A methionine exposed on a helix, with a phenylalanine before it and a tyrosine after it, is the residue that best marks out this site. The target was acyl carrier protein phosphodiesterase from Bacteroidota, possibly a single domain of it, and the binder was a nanobody. The structures and the direction of every binding change described here were computed; none was confirmed by measurement. Both chains are numbered sequentially from their first residue, not by an antibody scheme.

Target sequence: MQPYLRVWLFFVAIAIYKTYLCFFTEKRTRMNFLAHAYLSFGDPDVLMGNMIADLVKGKQIELYPEAVQRGIHIHRQIDAFTDNHPVTHETAEVFRTSAGKYAGAFLDVAYDHFLALDELNIPKGGWHAFSERSYNQIEQYGDIFPEKFLSMFMYMRSEDWFYNYRYGWMIERSFERLKNRASYLDDDAPVFEEFEQHYKTIESGYNVFFPELKAHIREISQTR

Starting nanobody: QVQLVESGGGLVQAGGSLRLSCAASGSILSNSIAGWYRQAPGKQRELVAAIRRAGLTSYADSVKGRFTISRDNAKNTVYLQMNSLKPGDTAVYYCNLLSLSRGGGGNYWGQGTQVTVSS

Predicted complex (target, then binder):
């Protein structure tokens, strides 16, 4: 290998690594917190694990209590089931033109919108009580928050994400945050317009998908 | 009733420094996560800095290396040291405490203090 080609490949590898690190971090951090909180089924340790799972890499999971580790595992099962579900693949096409490979991430946010409006899945005491209870449970683990979760939780609590996902303005804001974190997506990509244009199609996908997800995760949570 | 009172805002030239203080009524800070937010006219409120009870901090990218959040639990006060100020730092700054109290958690906000950075 010629010396100048080897140096060039080294700089390309650094640039690719830097791009992958940035992209990996942005792509791995999902904005579908309500579904993960709901599917913790009232267990505070599972809830905490569900909230931080995208920020816990490799063997770092071993630093957490076993019950929190189970929540991290459940989070990953939710994501795997969602990503591999035929309805998710079909419904994500709504966002394919505007978001390309990020289509699934925007669909995840859209699913939280429909969960917040889902009259068949109203939590005990209603969505206001669920939201406040969830934030209070998460706060109990404040001393072990990863750095990026600290800032994320401050936004989550101050903007009341769990309740406000029912409103279009919160979904629009969440989409803007996703666009800002996506390295290969234009700032003016019309993802919210596509959400609005295809609202009923996405709702239909949610109505087929979510009951299956809930049943699957409930079974996993009750195993043993 | 928990009340938060911000102070230390004002007018400063670019490159200058200010120190914001947020004094909480009652002995609530030691049991709280604290944050500083800012809101410029026509913009959404953004988190500038946050600090856990155990002292781990988080900063917005736009202020890393220039701003420092700290807490003094004995004085029940949260601080934001702002150095190398830029005109883009002009905003109303708000203190926020998320308290894990026995009678139920609380989400407390101050009234805000104006910071104006002239070029």
């Amino acid at each position: 290998m010629q010396p100048y080609l080897r140096v060039w490949l080294f700089f390309v590898a650094i640039a690719i690594y830097k791009t992958y690190l940035c992209f990996f971090t942005e792509k791995r951090t999902r904005m579908n917190f309500l579904a993960h909180a709901y599917l913790s089924f009232g267990d505070p340790d599972v809830l905490m694990g569900n909230m931080i799972a995208d920020l816990v890499k490799g063997k770092q999971i071993e630093l957490y209590p076993e019950a929190v580790q189970r929540g991290i595992h459940i989070h990953r099962q939710i994501d795997a089931f969602t990503d591999n579900h035929p309805v998710t693949h079909e419904t994500a096409e709504v966002f394919r033109t505007s978001a390309g490979k990020y289509a699934g991430a925007f669909l995840d946010v859209a699913y939280d919108h429909f969960l917040a409006l889902d009259e068949l899945n109203i939590p005990k005491g209603g969505w206001h009580a669920f939201s406040e209870r969830s934030y209070n449970q998460i706060e109990q683990y404040g001393d072990i928050f990863p750095e990026k979760f600290l800032s994320m939780f401050m936004y989550m609590r101050s903007e009341d994400w769990f309740y406000n996902y029912r409103y279009g303005w919160m979904i629009e804001r969440s989409f803007e945050r996703l666009k800002n974190r996506a390295s290969y997506l234009d700032d003016d990509a019309p993802v919210f317009e596509e959400f609005e244009q295809h609202y009923k199609t996405i709702e239909s996908g949610y109505n087929v998908f979510f009951p299956e997800l809930k049943a699957h995760i409930r079974e996993i949570s009750q195993t043993r | 009733q928990v009340q938060l009172v911000e102070s230390g805002g004002g007018l400063v030239q670019a490159g200058g420094s200010l120190r914001l203080s947020c004094a909480a009524s009652g002995s609530i800070l030691s049991n709280s996560i604290a944050g500083w937010y800012r809101q410029a006219p026509g913009k959404q409120r953004e988190l500038v800095a946050a600090i856990r009870r155990a002292g781990l901090t988080s900063y917005a990218d736009s202020v890393k290396g220039r701003f420092t959040i700290s807490r003094d639990n004995a004085k029940n006060t949260v601080y934001l040291q702002m150095n190398s100020l830029k005109p883009g730092d002009t905003a109303v700054y708000y203190c926020n405490l998320l308290s894990l109290s026995r009678g139920g958690g609380g989400n407390y906000w101050g009234q805000g203090t104006q910071v104006t950075v002239s070029s």

That methionine is Met154 of the target. Around it, one helix offered Glu147, Leu150, Ser151, Phe153, Tyr155, Arg157 and Ser158, a neighboring helix offered Glu139 and Gln140, and the loop between them carried Gly142, Asp143 and Phe145. The site was therefore an oily patch with acidic residues close by.

In the starting model, the binder's Ile33 in CDR1, Ala50 in CDR2 and Leu98 in CDR3 all rested against Met154. Framework residues Tyr37 and Leu47 held the helix from the side, with Tyr37 hydrogen-bonded to Ser158. Arg52 and Arg53 in CDR2 reached toward the loop, where Arg53 formed a salt bridge with Asp143. This design was the first incumbent.

The first candidate carried two replacements in CDR2, lysine in place of Arg52 and aspartate in place of Ser58. Assessed together, they were predicted to underperform the incumbent, which stayed. The Arg52 side chain had hydrogen-bonded to the backbone of the target's Asp143 and Phe145 and lain against Leu150, which Ser58 also touched. The new contacts could not be modelled reliably. An acidic group at 58 probably suited oily Leu150 poorly, but the two effects cannot be separated.

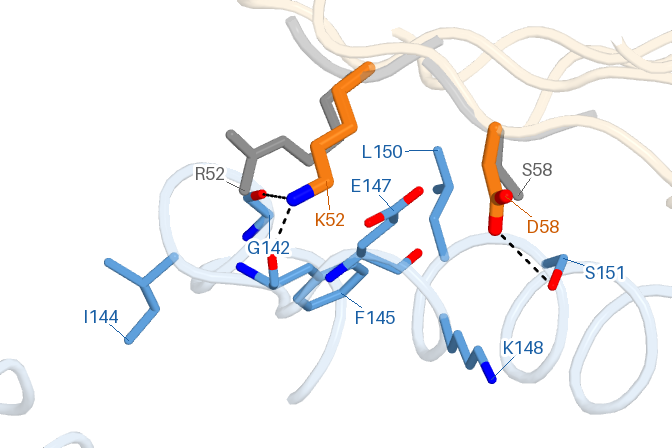
Close-up of lysine in place of Arg52 and aspartate in place of Ser58 (old side chains gray, new ones orange), with target residues including Phe145, Glu147 and Leu150 in blue. Dashes in these pictures mark polar contacts in a single prediction; the text counts only contacts that most of the models share.

The next candidate had asparagine in place of Leu56, also in CDR2. It was predicted to bind the target worse than the incumbent, so the replacement was dropped. Leu56 had lain along the target's Glu147, beside the loop. Where asparagine settled was uncertain. Its polar side chain offers less oily surface than leucine, which may have contributed to the loss.

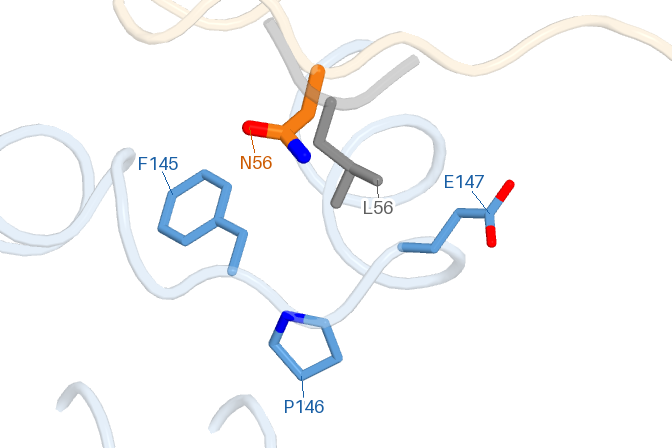
Close-up of asparagine in place of Leu56, with target residues Phe145, Pro146 and Glu147.

Two CDR3 replacements came next: glutamate in place of Leu98 and leucine in place of Asn107. As a result of the pair, predicted affinity toward the target was lost, and the incumbent was retained. Leu98 had covered the target's Phe153, Met154 and Arg157, while Asn107 made only slight contact with Arg157 and Ser158. No dependable contacts were available for the new side chains. A charged group facing Phe153 and Met154 was a likely cost, even with Arg157 nearby, though the share owed to leucine at 107 is unknown.

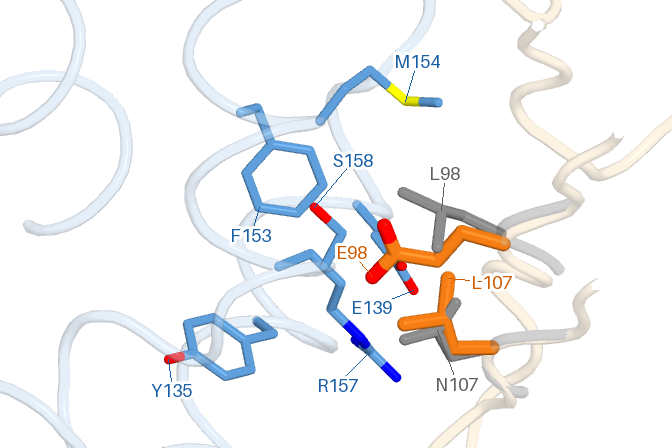
Close-up of glutamate in place of Leu98 and leucine in place of Asn107, with target residues including Phe153, Met154, Arg157 and Ser158.

The following candidate returned to position 56, with isoleucine in place of Leu56. Relative to the incumbent, it was predicted to make the interaction weaker, and it was not carried forward. The old contact was again leucine against the target's Glu147, and the new one was unresolved. Isoleucine is as oily as leucine and the same size, so oiliness alone cannot account for this position. The different branching of the side chain may matter.

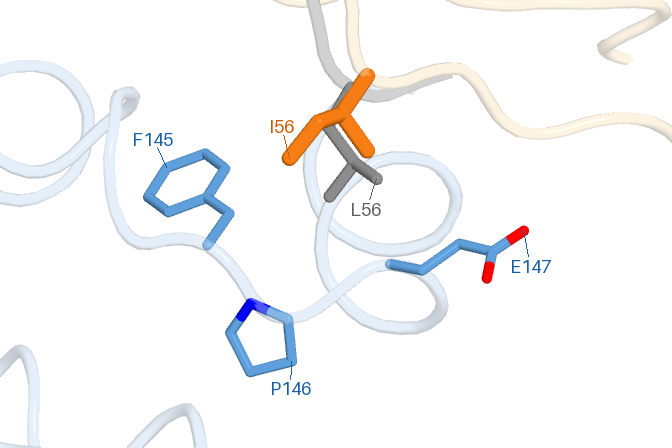
Close-up of isoleucine in place of Leu56, with target residues Phe145, Pro146 and Glu147.

Histidine in place of Ala54, in CDR2, was the sole replacement in the next candidate. The interface was predicted to be less stable than the incumbent's, and alanine was kept. Ala54 had only grazed the target's Asp143. A histidine near an acid might look favorable on paper, but its pose was not trustworthy, and the contacts do not explain the loss. The added bulk is one possible reason.

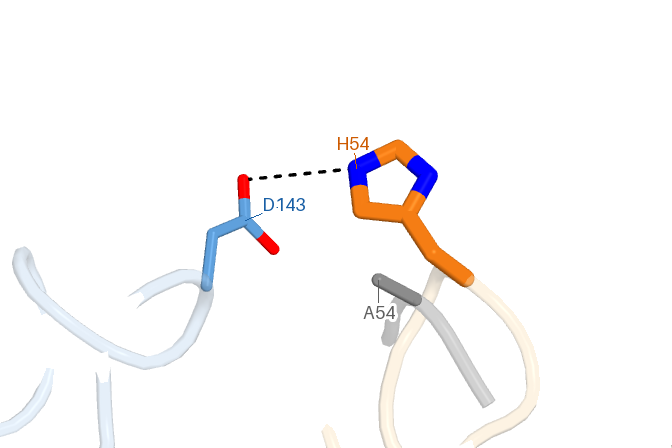
Close-up of histidine in place of Ala54, with target residue Asp143.

Then came asparagine in place of Arg53. Assessed against the incumbent, this candidate was predicted to outperform it, and it became the new incumbent. Arg53 had formed a salt bridge with the target's Asp143, whereas Asn53 touched that residue only lightly. The neighboring Arg52 took over the salt bridge, giving up its hydrogen bonds to the backbone of Asp143 and Phe145, and Ile33 gained contact with Leu150. With one fewer positive charge beside it, Arg52 may have been freer to pair with the acid.

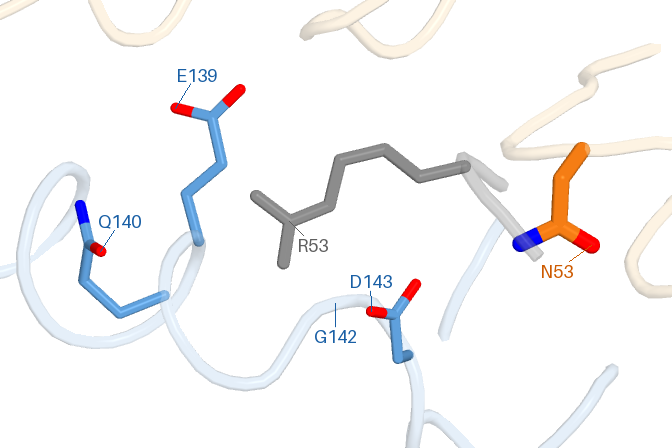
Close-up of asparagine in place of Arg53, with target residues Glu139, Gln140, Gly142 and Asp143.

On top of that design, one candidate combined glutamate in place of Ile33 with tyrosine in place of Leu100. It was predicted to bind the target far worse, and neither replacement was kept. Ile33 had been buried against the target's Leu150, Phe153 and Met154, and Leu100 had touched Glu139. The new contacts were too uncertain to read. A negative charge among three oily residues was probably costly, but the contribution of tyrosine cannot be told apart.

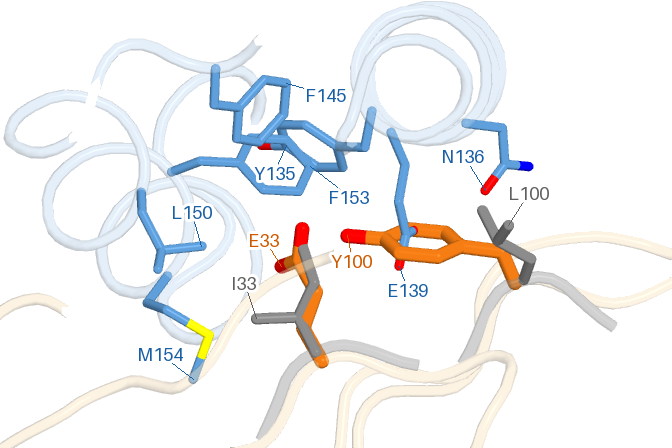
Close-up of glutamate in place of Ile33 and tyrosine in place of Leu100, with target residues including Glu139, Leu150, Phe153 and Met154.

The next replacement was phenylalanine in place of Ala50, the small CDR2 residue facing the middle of the patch. As a result, predicted affinity toward the target was lost by a large margin, and alanine stayed. Ala50 had fitted against the target's Leu150 and Met154. Phenylalanine suits such neighbors chemically, but it is much larger, so lack of room is the likelier problem. The model gave no reliable position for the ring.

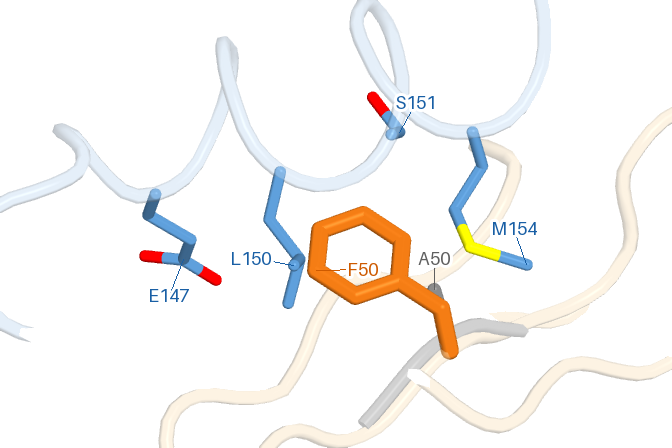
Close-up of phenylalanine in place of Ala50, with target residues Glu147, Leu150, Ser151 and Met154.

Leucine in place of Arg52 and tyrosine in place of Leu56 were then tried together. Relative to the incumbent, the pair was predicted to make the interaction weaker, and both were dropped. Arg52 had held its salt bridge with the target's Asp143; Leu52 lay on Leu150 instead. Leu56 had also rested on Leu150, and Tyr56 made only slight contact there. Losing the charge pairing without an equal return may explain the result, although the two replacements were not tested apart.

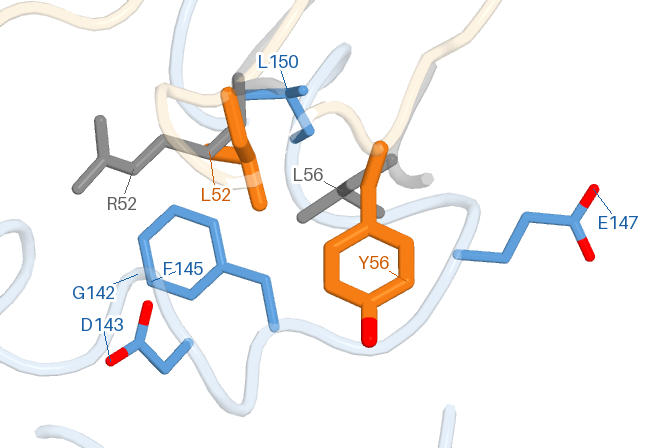
Close-up of leucine in place of Arg52 and tyrosine in place of Leu56, with target residues including Asp143, Phe145 and Leu150.

Another paired candidate put valine in place of Ala34, in CDR1, and arginine in place of Asn53, restoring the original residue at 53. The interface was predicted to be more stable than the incumbent's, and both replacements were carried forward. Val34 touched the target's Met154 as lightly as Ala34 had. Arg53 regained the salt bridge with Asp143 and added a hydrogen bond to its backbone, while Leu56 came to rest on Asp143 too. The charge pairing plausibly helped, but arginine at 53 had lost to asparagine earlier, when residue 34 was alanine. The gain therefore belongs to the pair.

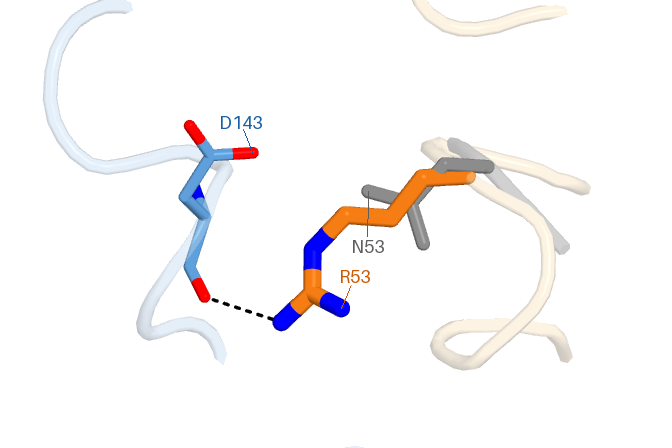
Close-up of arginine in place of Asn53, with target residue Asp143.

Alanine in place of Ser58 was a very small change in CDR2. Assessed against the new incumbent, it was predicted to underperform by a wide margin, and serine was kept. Ser58 had rested on the target's Leu150. Alanine differs only in lacking the hydroxyl group, so that polar group was probably useful. Contact with an oily leucine does not explain so large a loss, however, and the alanine pose was unclear.

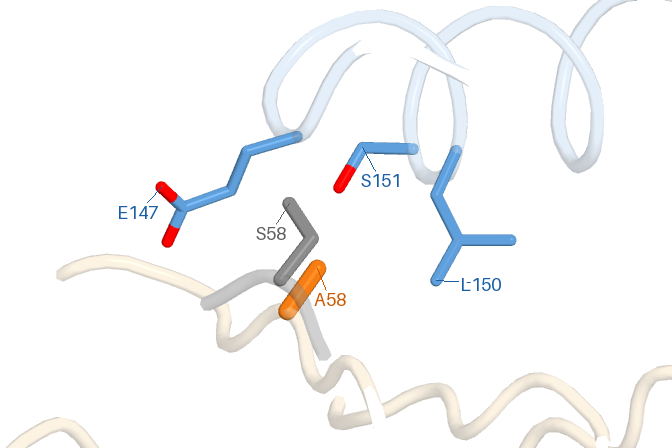
Close-up of alanine in place of Ser58, with target residues Glu147, Leu150 and Ser151.

Attention then moved back to CDR1, with proline in place of Ile33. This candidate was predicted to bind the target far worse, and isoleucine remained. In the incumbent, Ile33 touched Glu139, Leu150, Phe153 and Met154 of the target, making it one of the best-connected side chains in the interface. Proline is also nonpolar, but it is smaller and rigid, and it probably could not fill the same space. Its contacts were not determined with confidence.

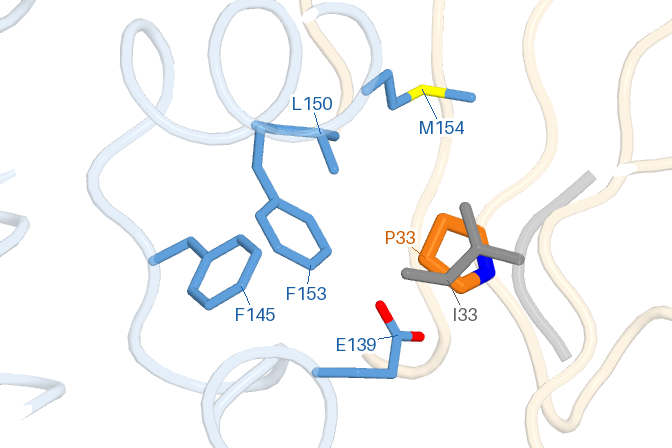
Close-up of proline in place of Ile33, with target residues Glu139, Phe145, Leu150, Phe153 and Met154.

Two oily residues were exchanged for polar ones in the next candidate: serine in place of Ile33 and glutamine in place of Leu98. As a result, much of the predicted affinity toward the target was lost, and neither was kept. Ile33 had the same four neighbors as before, and Leu98 covered Phe153, Met154 and Arg157. Polar side chains were probably a poor match for the oily part of that surface. How much each replacement cost remains unknown, and neither new pose was clear.

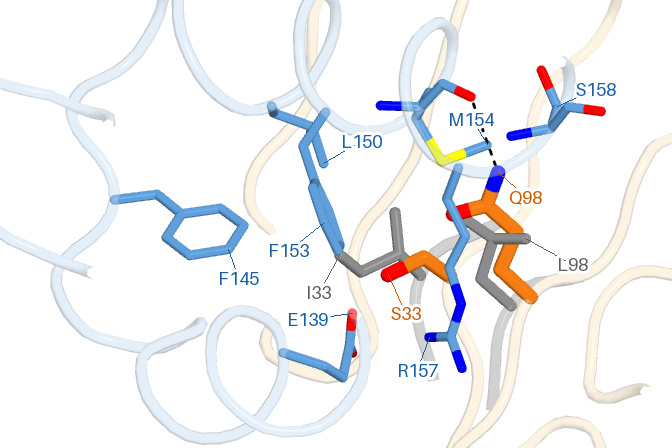
Close-up of serine in place of Ile33 and glutamine in place of Leu98, with target residues including Leu150, Phe153, Met154 and Arg157.

Glutamine in place of Ile33 tested that CDR1 position by itself. Relative to the incumbent, it was predicted to make the interaction much weaker, and it was rejected. Glutamine is longer than isoleucine, so size alone was not what the target's Leu150, Phe153 and Met154 called for. Its polar end probably sat badly among them, although the model did not settle where it went.

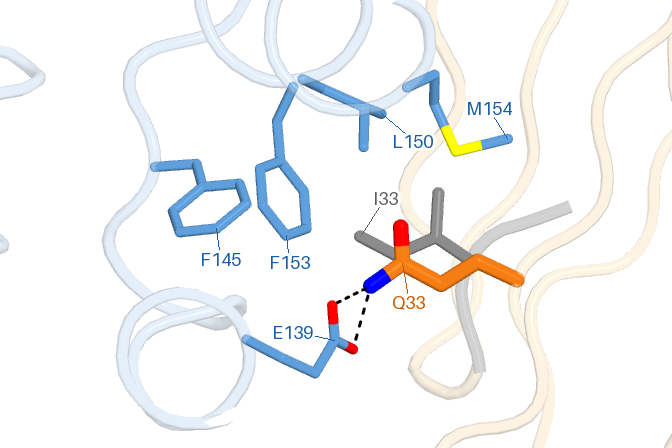
Close-up of glutamine in place of Ile33, with target residues Glu139, Phe145, Leu150, Phe153 and Met154.

The next candidate carried serine in place of Asn107, near the end of CDR3. The interface was predicted to be far less stable than the incumbent's, and asparagine was retained. Asn107 had made only light contact with the target's Arg157 and Ser158, too little to explain a loss of this size. Serine is shorter and lacks the amide group, which may be relevant, but its own contacts were unresolved.

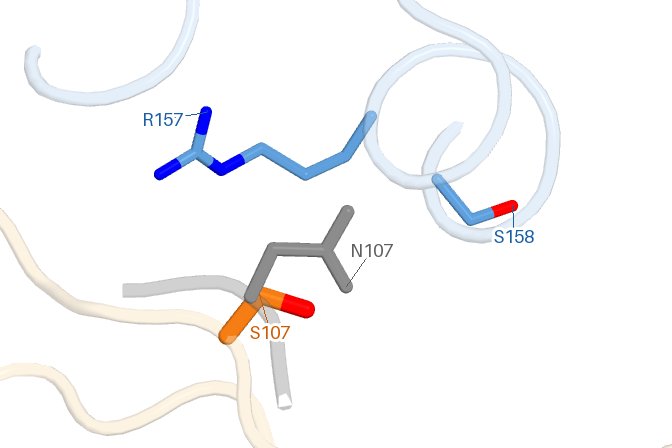
Close-up of serine in place of Asn107, with target residues Arg157 and Ser158.

Asparagine in place of Arg52 followed, alone, in CDR2. Assessed against the incumbent, it was predicted to outperform it by a large margin, and it was carried forward. Arg52 had touched Gly142 and formed a salt bridge with Asp143 of the target. Asn52 instead hydrogen-bonded to the backbone of Gly142 and lay against Leu150. Around it, Ala50 gained contact with Met154, Ala54 with Asp143 and Leu56 with Phe145, while Arg53 lost both its bonds to Asp143 and Ile33 left Leu150. A compact polar side chain probably suited this spot better than a long charged one.

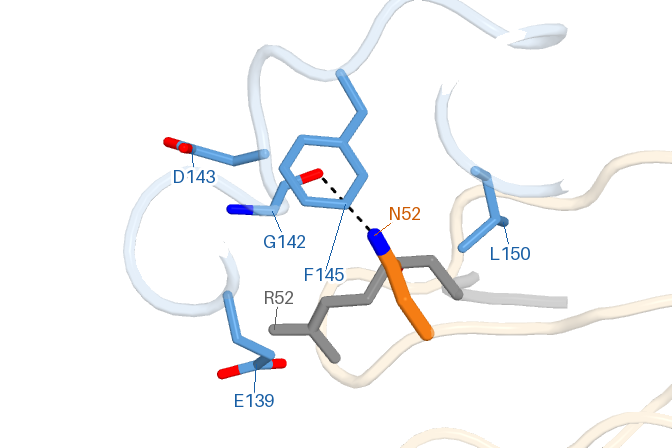
Close-up of asparagine in place of Arg52, with target residues Glu139, Gly142, Asp143, Phe145 and Leu150.

Position 52 was then changed again, with serine in place of Asn52. This candidate was predicted to bind the target worse, and asparagine stayed. The hydrogen bond to the backbone of Gly142 disappeared, leaving slight contact with Gly142 and Leu150. Elsewhere, Lys64 lost a salt bridge with Glu147, Ser58 lost contact with that same acid, and Leu98 with Ser158; Leu100 gained contact with Gln140. Serine is polar too, but shorter, and probably reached the loop less well.

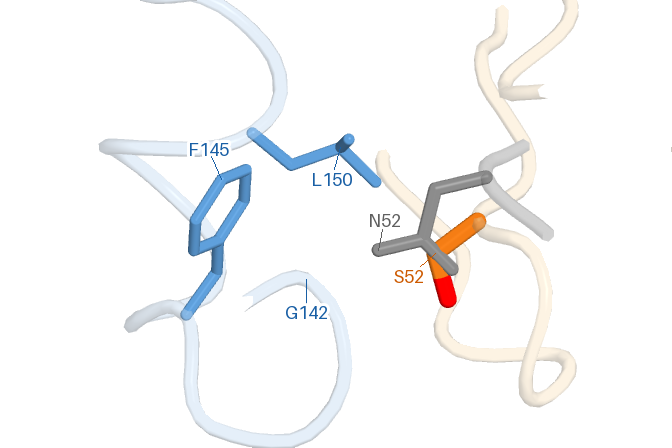
Close-up of serine in place of Asn52, with target residues Gly142, Phe145 and Leu150.

The best design overall was therefore the one with asparagine at 52, still the incumbent at the end. It differed from the starting nanobody by valine at 34 and asparagine at 52, with the original arginine at 53, and was predicted to bind far better than the start.

Final nanobody: QVQLVESGGGLVQAGGSLRLSCAASGSILSNSIVGWYRQAPGKQRELVAAINRAGLTSYADSVKGRFTISRDNAKNTVYLQMNSLKPGDTAVYYCNLLSLSRGGGGNYWGQGTQVTVSS

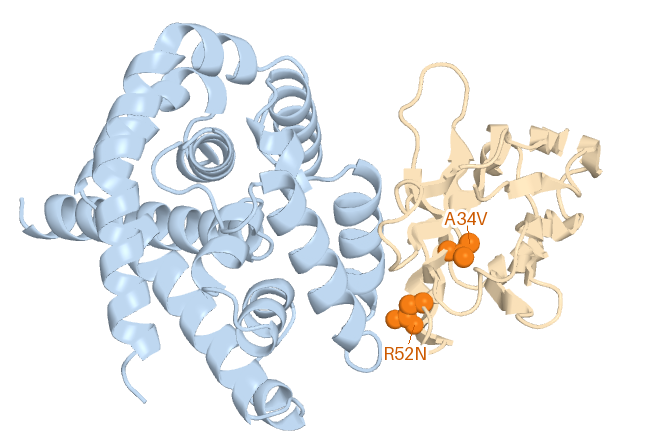
The whole final complex, with the target in pale blue, the binder in pale orange and the side chains that differ from the start as orange spheres.

In its confidently modelled interface, Arg53 formed a salt bridge with the target's Glu139 rather than Asp143, Lys64 paired with Glu147, and Ser58 hydrogen-bonded to Ser151.

Taken together, the predictions favor a binder that keeps an oily center and places small polar groups with care around it. Position 33 needs isoleucine or something close to it: proline and glutamine each failed badly alone, and serine and glutamate failed in pairs. Leucine at 98 appears to serve the same patch around Phe153 and Met154, though its polar replacements were never tested alone. Position 50 should stay small, since phenylalanine was heavily disfavored.

Nearer the loop, position 52 favors asparagine, which reaches the backbone of Gly142; arginine and serine both compared poorly with it. Leucine is the best choice seen at 56, where even isoleucine was worse. Serine at 58 and asparagine at 107 are worth keeping, although the contacts only partly show why. Alanine at 54 was preferred to histidine.

Positive charge can pair with the acids Glu139, Asp143 and Glu147, but more salt bridges did not reliably mean a better prediction. Arginine at 53 lost to asparagine in one setting and returned to advantage alongside valine at 34, so neither residue's own value is settled. The changes to avoid are polar or charged groups against the oily patch, bulk at position 50, and the loss of small polar side chains that look idle.